Changing a nanobody's interface with an ArnR1-like winged helix-turn-helix protein

A tyrosine on a helix of the target offers a binder a broad aromatic ring tipped with a polar hydroxyl. The site also holds leucines, a phenylalanine, a histidine and several charged residues. The target is an ArnR1-like winged helix-turn-helix domain-containing protein from the PVC group, and the binder is a nanobody.

Target sequence: MKKATTKDELFLIKLYELAVAKGGPEEEIDRYVIGRAIGQNNHGIDTIIKHLAQANFIKKCSDNCIYLTPHGIKLVEYLREERG

Starting nanobody: QVQLVESGGGLVQAGGSLRLSCAASGSFDFILREGWYRQAPGKQRELVATITILGRIDYADSVKGRFTISRDNAKNTVYLQMNSLKPEDTAVYYCRHIILIGLEIYDYWGQGTQVTVSS

Modelled complex:
Amino acid sequence: MKKATTKDELFLIKLYELAVAKGGPEEEIDRYVIGRAIGQNNHGIDTIIKHLAQANFIKKCSDNCIYLTPHGIKLVEYLREERG
Amino acid sequence: QVQLVESGGGLVQAGGSLRLSCAASGSFDFILREGWYRQAPGKQRELVATITILGRIDYADSVKGRFTISRDNAKNTVYLQMNSLKPEDTAVYYCRHIILIGLEIYDYWGQGTQVTVSS
């Protein structure tokens, strides 16, 4: 497993992993499931989501769900393939 | 469509400081990663420092503690603050940007700026 860097990067990578496991990188995932997986409380997750949604890397959906946008998918795929 | 303009190089005595700048201009959606590389005479180009759009910073071991990468998103400019310079830091320094336009990733390099550190 690659060493953790920033909270935002950890969040996006975990979202991608869970989405792919569910059926593809665009799948909707509960935000607090991701938070538990990366060790962030609900407040921390809401802050991360605000930043990433403002940058248009994720979008919110009903019932605490979120999903990667096409730009978000490209970013995560880049980060996973590079050391960065 | 994207231009990188480097500045801040020059001649400096050992122990001195320089600040390099790399300004990006043109039409793009995101700069995913920004970095500085250097190439000394007779050596291969090597990574010095990088920063990703999500804030992950990495340094070459040889510059840790002496160099600091930073960026000003309002100006689309990345900086390299170089302190405690040594003769072995002498090189041409290049900025590199990984840029997302639409859904395509592009790799851009600057022309390079000379840094010379004298004893």

Every structure here is predicted, and the effect of each change is inferred from those predictions rather than measured. Numbering runs sequentially along each chain. Each mutant is made from, and compared with, the best design so far, called the parent sequence.

At the start, the binder's CDR1 and CDR3 loops share that tyrosine, target Tyr78, and both reach target His71. CDR2 covers target Phe57, Leu75 and Leu79 and extends to the N-terminal stretch around target Glu9.

The first mutant carries Leu100→Val in CDR3, and the predicted outcome for binding is a decline. Leucine rests against target His71 and Lys74, whereas valine only grazes the lysine. The shorter side chain probably loses packing without offering a polar bond in return.

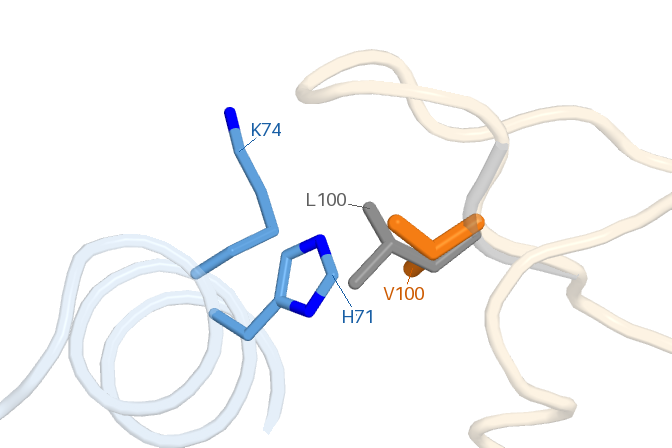
Leu100→Val beside target His71 and Lys74, with the old side chain gray, the new one orange and target residues blue. These views use one predicted model apiece and draw its polar contacts as dashes; the text follows the consensus of the predictions, so the two can differ.

Arg33→Glu in CDR1 gives what is predicted to be a better binder, and it becomes the parent sequence. Arginine lies against target Tyr78 and forms a salt bridge with target Glu82. Glutamate gives up that bridge and sits near a like charge, but it keeps the tyrosine contact and adds a hydrogen bond to it. Binder Leu32 also gains contact with target Leu75. Fit around the tyrosine may matter more here than charge pairing.

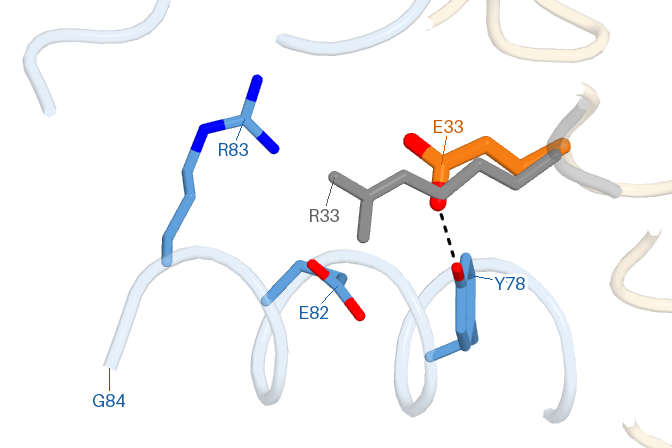
Arg33→Glu with target Tyr78, Glu82 and Arg83.

On this prediction, Leu100→Arg in CDR3 would make binding much weaker. The mutant has no reliable placement, so its contacts cannot be read. One possibility is that a long, positive side chain is unwelcome where leucine meets target His71 and the positive Lys74.

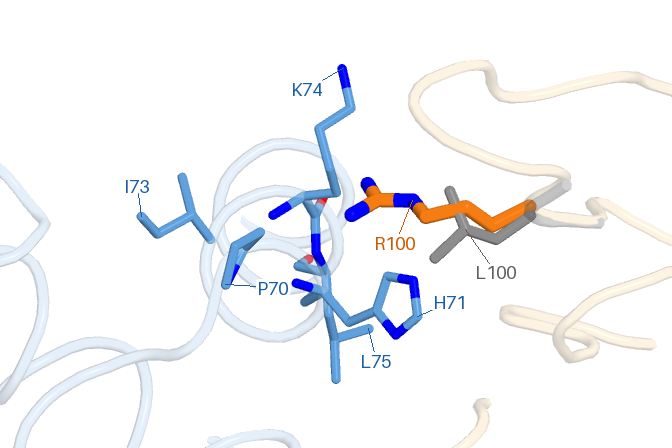
Leu100→Arg laid onto the parent's pose, near target Pro70, His71 and Lys74.

Two changes are made to CDR2, Ile53→Val and Asp58→Asn, and predicted binding declines. Valine still meets target Phe57 and Leu75, though with less hydrocarbon to bury, and asparagine loosens the contact with target Lys3. This mutant alone cannot separate the two effects.

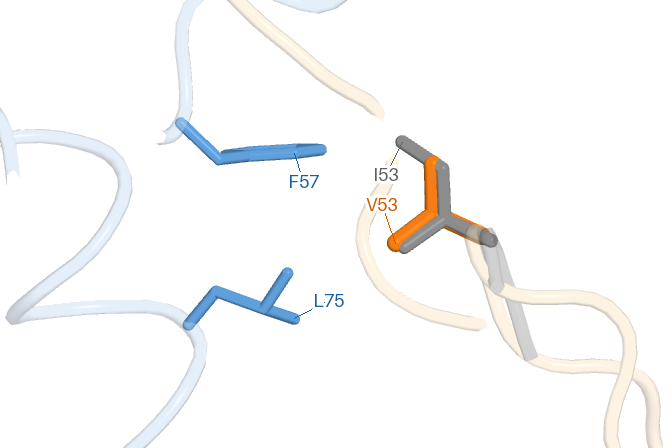
Ile53→Val with target Phe57 and Leu75.

Gly55→Pro with Tyr59→Arg, also in CDR2, is expected to give a poorer binder than the parent sequence. Neither position has much contact before or after. However, binder Leu54 loses its backbone hydrogen bond to target Thr6, and binder Leu32 leaves target Leu75 and Tyr78. The cost may be indirect, perhaps through proline constraining the loop.

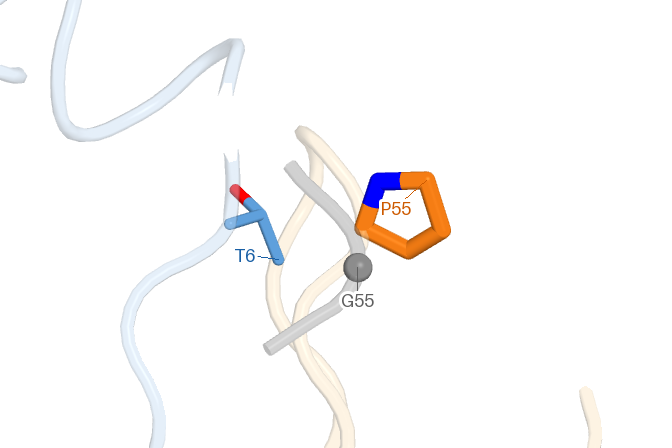
Gly55→Pro beside target Thr6.

In the model, Leu54→Phe, Gly55→Phe and Arg56→Asp together make binding far weaker. Within CDR2, Phe54 reaches further, to target Leu12 and Leu52, but loses the backbone hydrogen bond to target Thr6, while Phe55 hardly engages. Asp56 replaces a salt bridge to target Glu9 with a pairing of like charges. The extra hydrophobic contact apparently cannot repay these polar losses.

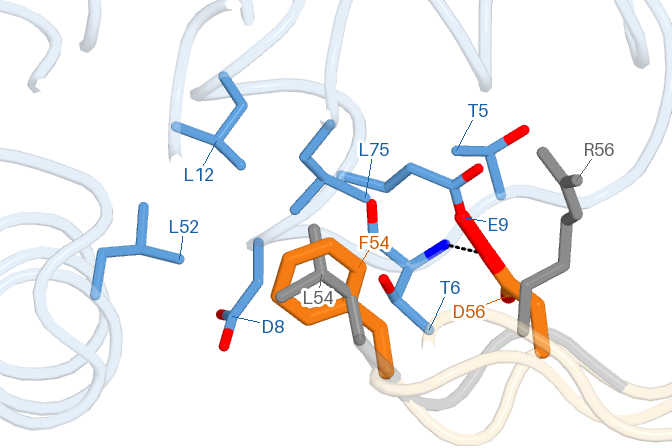
Leu54→Phe and Arg56→Asp among target Thr6, Glu9, Leu12 and Leu52.

Asp58→Asn is now made alone, and the predicted outcome is essentially no change, so the parent sequence stays. The contact with target Lys3 fades at little apparent cost. This suggests that Ile53→Val is the harmful member of the earlier pair.

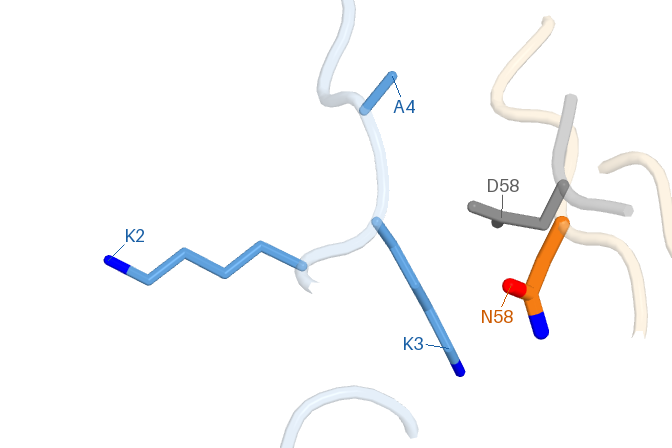
Asp58→Asn near target Lys2, Lys3 and Ala4.

Glu33→Arg and Glu34→Arg in CDR1, with Gly102→Asp in CDR3, yield a poorer predicted binder. Arg33 regains the salt bridge to target Glu82 but loses the hydrogen bond to target Tyr78, and position 34 stays out of contact. The backbone hydrogen bonds from binder position 102 to target His71 and from binder Leu54 to target Thr6 also disappear. Any of these losses could contribute.

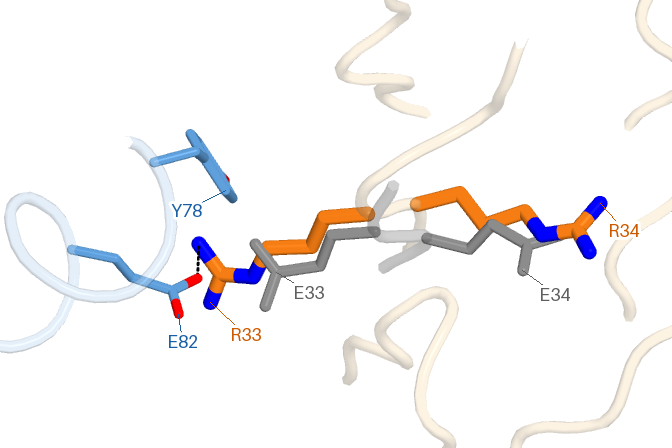
Glu33→Arg and Glu34→Arg with target Tyr78 and Glu82.

As modelled, Leu54→Met in CDR2 would weaken binding. Methionine keeps leucine's backbone hydrogen bond to target Thr6 and its contacts with target Asp8, Glu9 and Leu75. Binder Leu32 slips off target Leu75, but otherwise the contacts explain little. The more flexible side chain may cost more to hold in place.

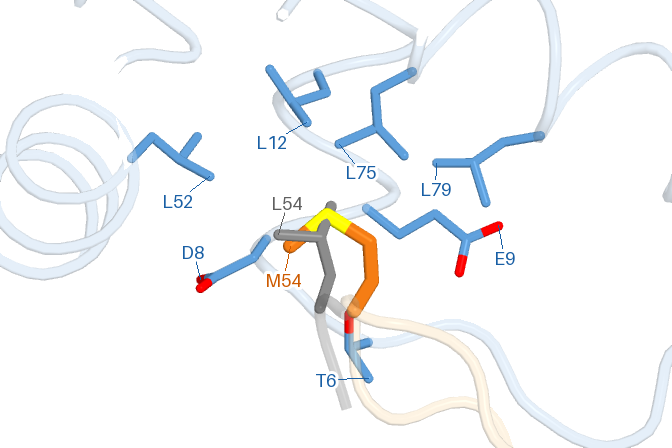
Leu54→Met among target Thr6, Asp8, Glu9 and Leu75.

Leu32→Phe in CDR1 comes with Leu100→Asp and Ile105→Leu in CDR3. Predicted binding improves, and all three are carried forward. Leu32 touches target Leu75 and Tyr78, and the phenyl ring extends that coverage to target Phe57 and Lys74. Asp100 trades leucine's packing for a hydrogen bond to target His71, which loses its bond to binder Gly102. Leu105 keeps isoleucine's partners, target Lys74 and Tyr78. A better-filled hydrophobic patch and a short polar partner for the histidine are both plausible gains, but neither is isolated.

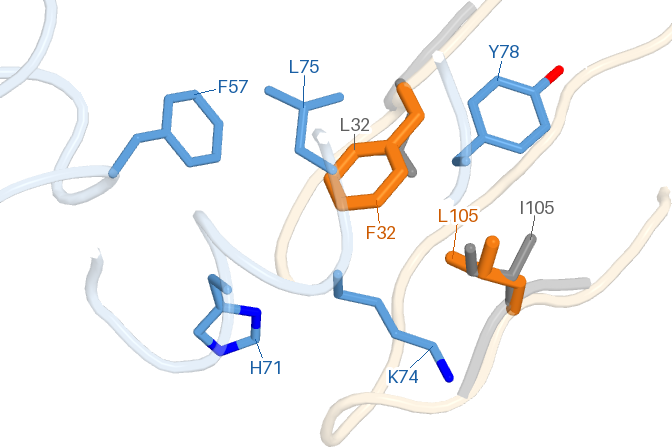
Leu32→Phe and Ile105→Leu with target Phe57, Lys74, Leu75 and Tyr78.

Asp58→Asn in this new background is predicted to be on par with the parent sequence and is not kept. Both side chains lie against target Lys3, so the negative charge seems to add little.

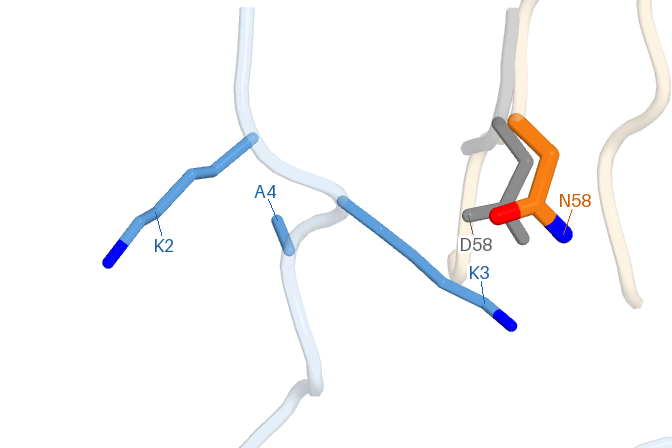
Asp58→Asn beside target Lys2, Lys3 and Ala4.

On this prediction, Phe32→Trp in CDR1 would make binding far weaker. Tryptophan retains target Lys74, Leu75 and Tyr78 but loses target Phe57, and binder Leu105 parts from the lysine. The double ring may be too bulky to seat where phenylalanine does.

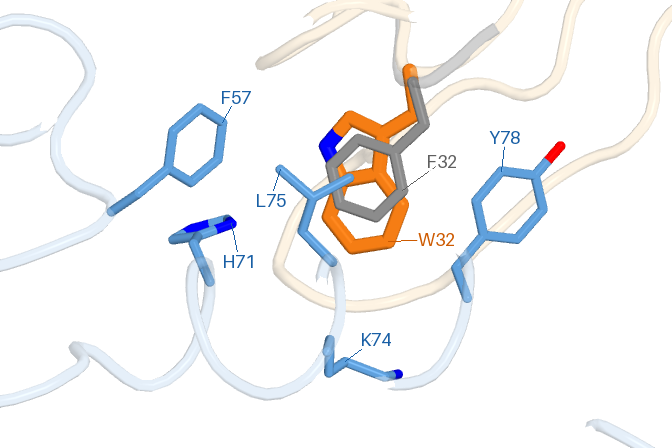
Phe32→Trp with target Phe57, Lys74, Leu75 and Tyr78.

Phe32→Leu, Glu33→Arg and Asp100→Leu restore three of the binder's starting residues, and the computed outcome is a steep decline. Position 32 loses target Phe57 and Lys74, and the side-chain hydrogen bonds to target Tyr78 and His71 vanish. Older contacts return, including the salt bridge to target Glu82, without making up the difference. Since binder Leu105 remains, it seems unable to sustain the earlier gains alone.

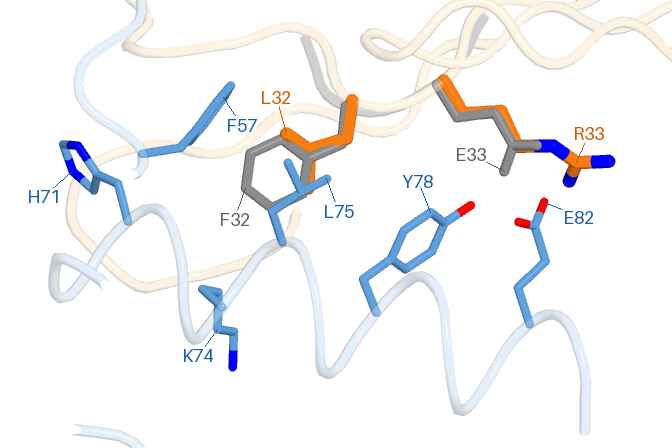
Phe32→Leu and Glu33→Arg with target Phe57, Leu75, Tyr78 and Glu82.

Phe30→His in CDR1 with Ile98→Val in CDR3 is expected to bind better than the parent sequence, and this mutant takes its place. Histidine preserves the ring contacts with target Phe57 and His71 and adds a hydrogen bond to the backbone of target Ala55, which a phenyl ring cannot make. Valine meets target Tyr78 as isoleucine does. The new bond is a plausible explanation, though neither change is tested alone.

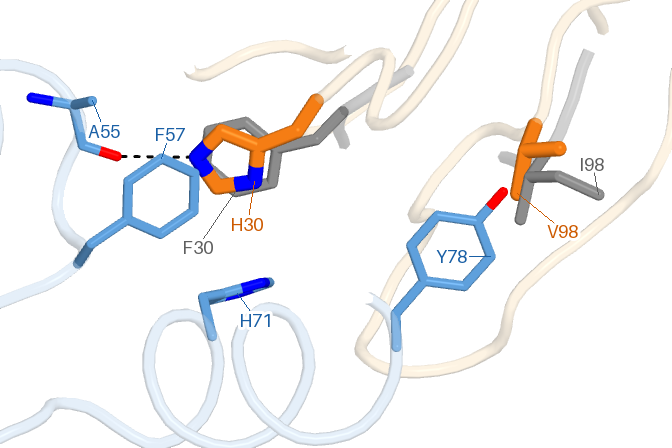
Phe30→His and Ile98→Val with target Ala55, Phe57, His71 and Tyr78.

In the model, Leu54→Ile in CDR2 makes binding weaker. Isoleucine keeps the backbone bond to target Thr6 and still meets target Asp8, Glu9 and Leu79, but it loses target Leu75. Binder Thr52 also leaves target Leu79. The two side chains are the same size, so shape probably matters: isoleucine branches closer to the backbone.

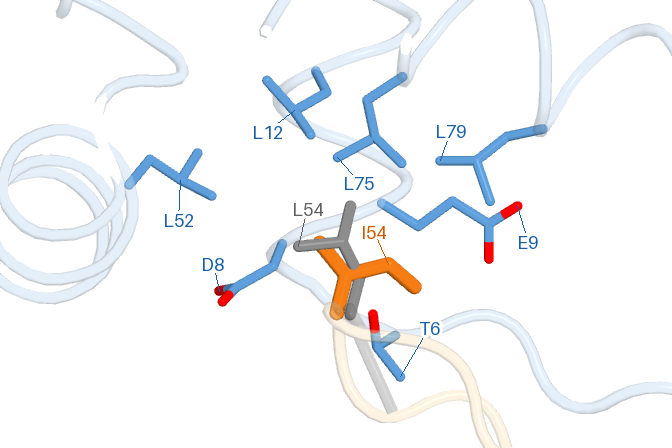
Leu54→Ile among target Thr6, Glu9, Leu75 and Leu79.

The changes Phe32→Arg, Asp58→Gln and Leu105→Asn span all three binder loops, and predicted binding falls sharply. The modelled complex is too uncertain to show new contacts. In the parent, binder Phe32 and Leu105 both lie against target Lys74 and Tyr78, so charged or polar replacements probably strip away hydrophobic cover. The part played by binder Gln58 is unknown.

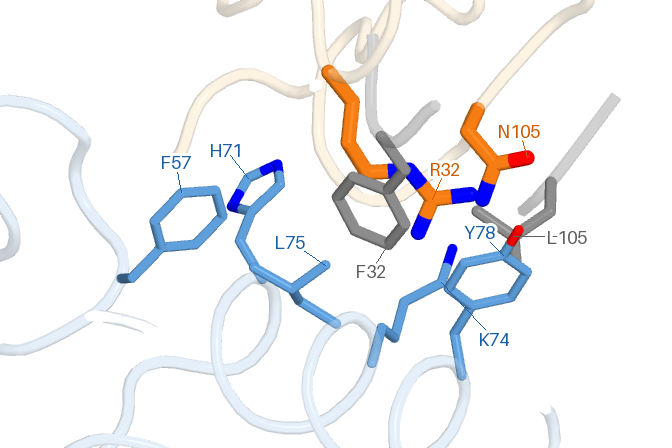
Phe32→Arg and Leu105→Asn near target Phe57, Lys74, Leu75 and Tyr78.

Tyr59→His in CDR2, with Val98→Pro and Leu103→Arg in CDR3, gives a far poorer predicted binder. Position 59 has no lasting contact either way, and Pro98 still meets target Tyr78. Arg103 keeps a backbone bond to target Lys74 but loses leucine's hold on target Pro70 and His71. The lysine gains a salt bridge with binder Asp100 and further backbone bonds, while losing binder Leu105. The loop may be rearranging, with new polar bonds failing to replace lost packing.

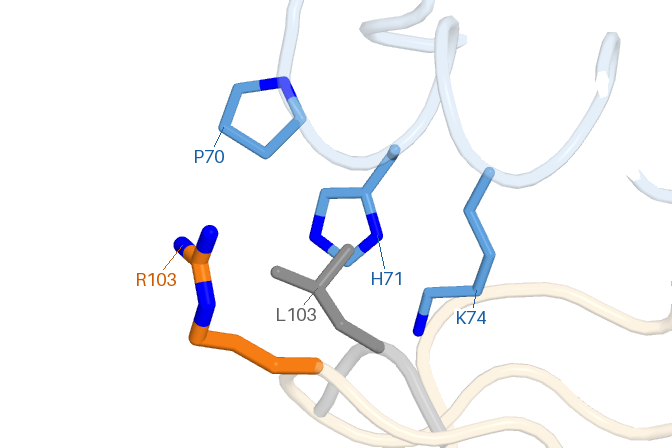
Leu103→Arg with target Pro70, His71 and Lys74.

On the current parent sequence, Asp58→Asn would leave predicted binding about the same, and it is again set aside. Aspartate rests on target Lys3, while asparagine only brushes target Lys2 and Lys3. This contact appears dispensable.

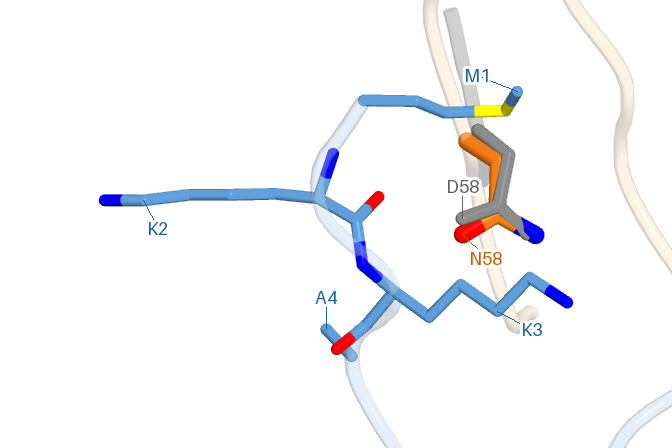
Asp58→Asn near target Met1, Lys2, Lys3 and Ala4.

Leu54→Trp and Arg56→Tyr are made in CDR2, and the predicted outcome is a large decline. Like phenylalanine, tryptophan reaches target Leu12 and Leu52 but forfeits the backbone bond to target Thr6. It also loses target Leu79, and tyrosine cannot keep the salt bridge to target Glu9. Both mutants with a ring at position 54 also remove binder Arg56, so the blame cannot be divided.

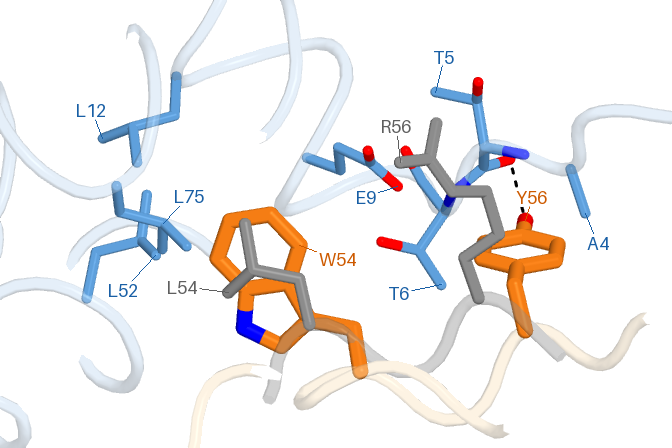
Leu54→Trp and Arg56→Tyr among target Ala4, Thr6, Glu9, Leu12 and Leu52.

The best design carries Phe30→His, Leu32→Phe, Arg33→Glu, Ile98→Val, Leu100→Asp and Ile105→Leu. It is predicted to bind far better than the starting nanobody, and its interface is modelled with confidence.

Final nanobody: QVQLVESGGGLVQAGGSLRLSCAASGSFDHIFEEGWYRQAPGKQRELVATITILGRIDYADSVKGRFTISRDNAKNTVYLQMNSLKPEDTAVYYCRHVIDIGLELYDYWGQGTQVTVSS

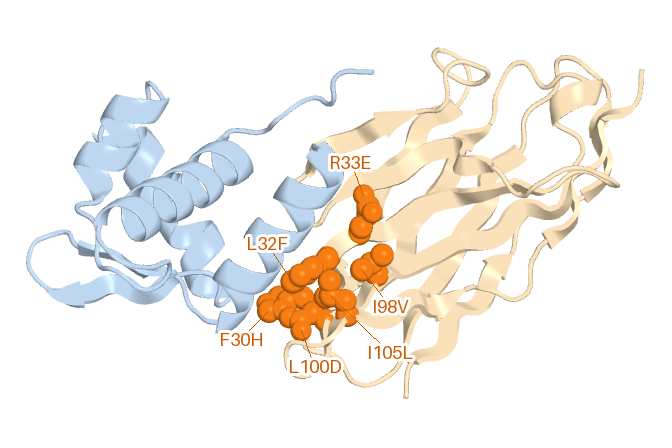
The final complex, with the target pale blue, the binder pale orange and the changed side chains as orange spheres.

The predictions favor a binder that covers the hydrophobic patch of target Phe57, Leu75 and Tyr78 and forms hydrogen bonds around it. In CDR1, that means phenylalanine at 32, glutamate at 33 to bond with the tyrosine, and histidine at 30 to reach the backbone of target Ala55. In CDR3, it means a short polar aspartate at 100 for target His71, with aliphatic side chains at 98, 103 and 105. Of the retained changes, only Arg33→Glu is shown to help by itself.

In CDR2, the predictions favor the starting residues: isoleucine at 53 on the hydrophobic patch, leucine at 54 with its backbone bond to target Thr6, and arginine at 56 paired with target Glu9. Position 58 accepts aspartate or asparagine. The predictions argue against tryptophan at 32, valine or arginine at 100, and even conservative replacements at 54. Combinations that put proline into the loops, or swap hydrophobic contact residues for arginine, also fare poorly. On this target, a well-fitted side chain appears to be worth more than a larger one.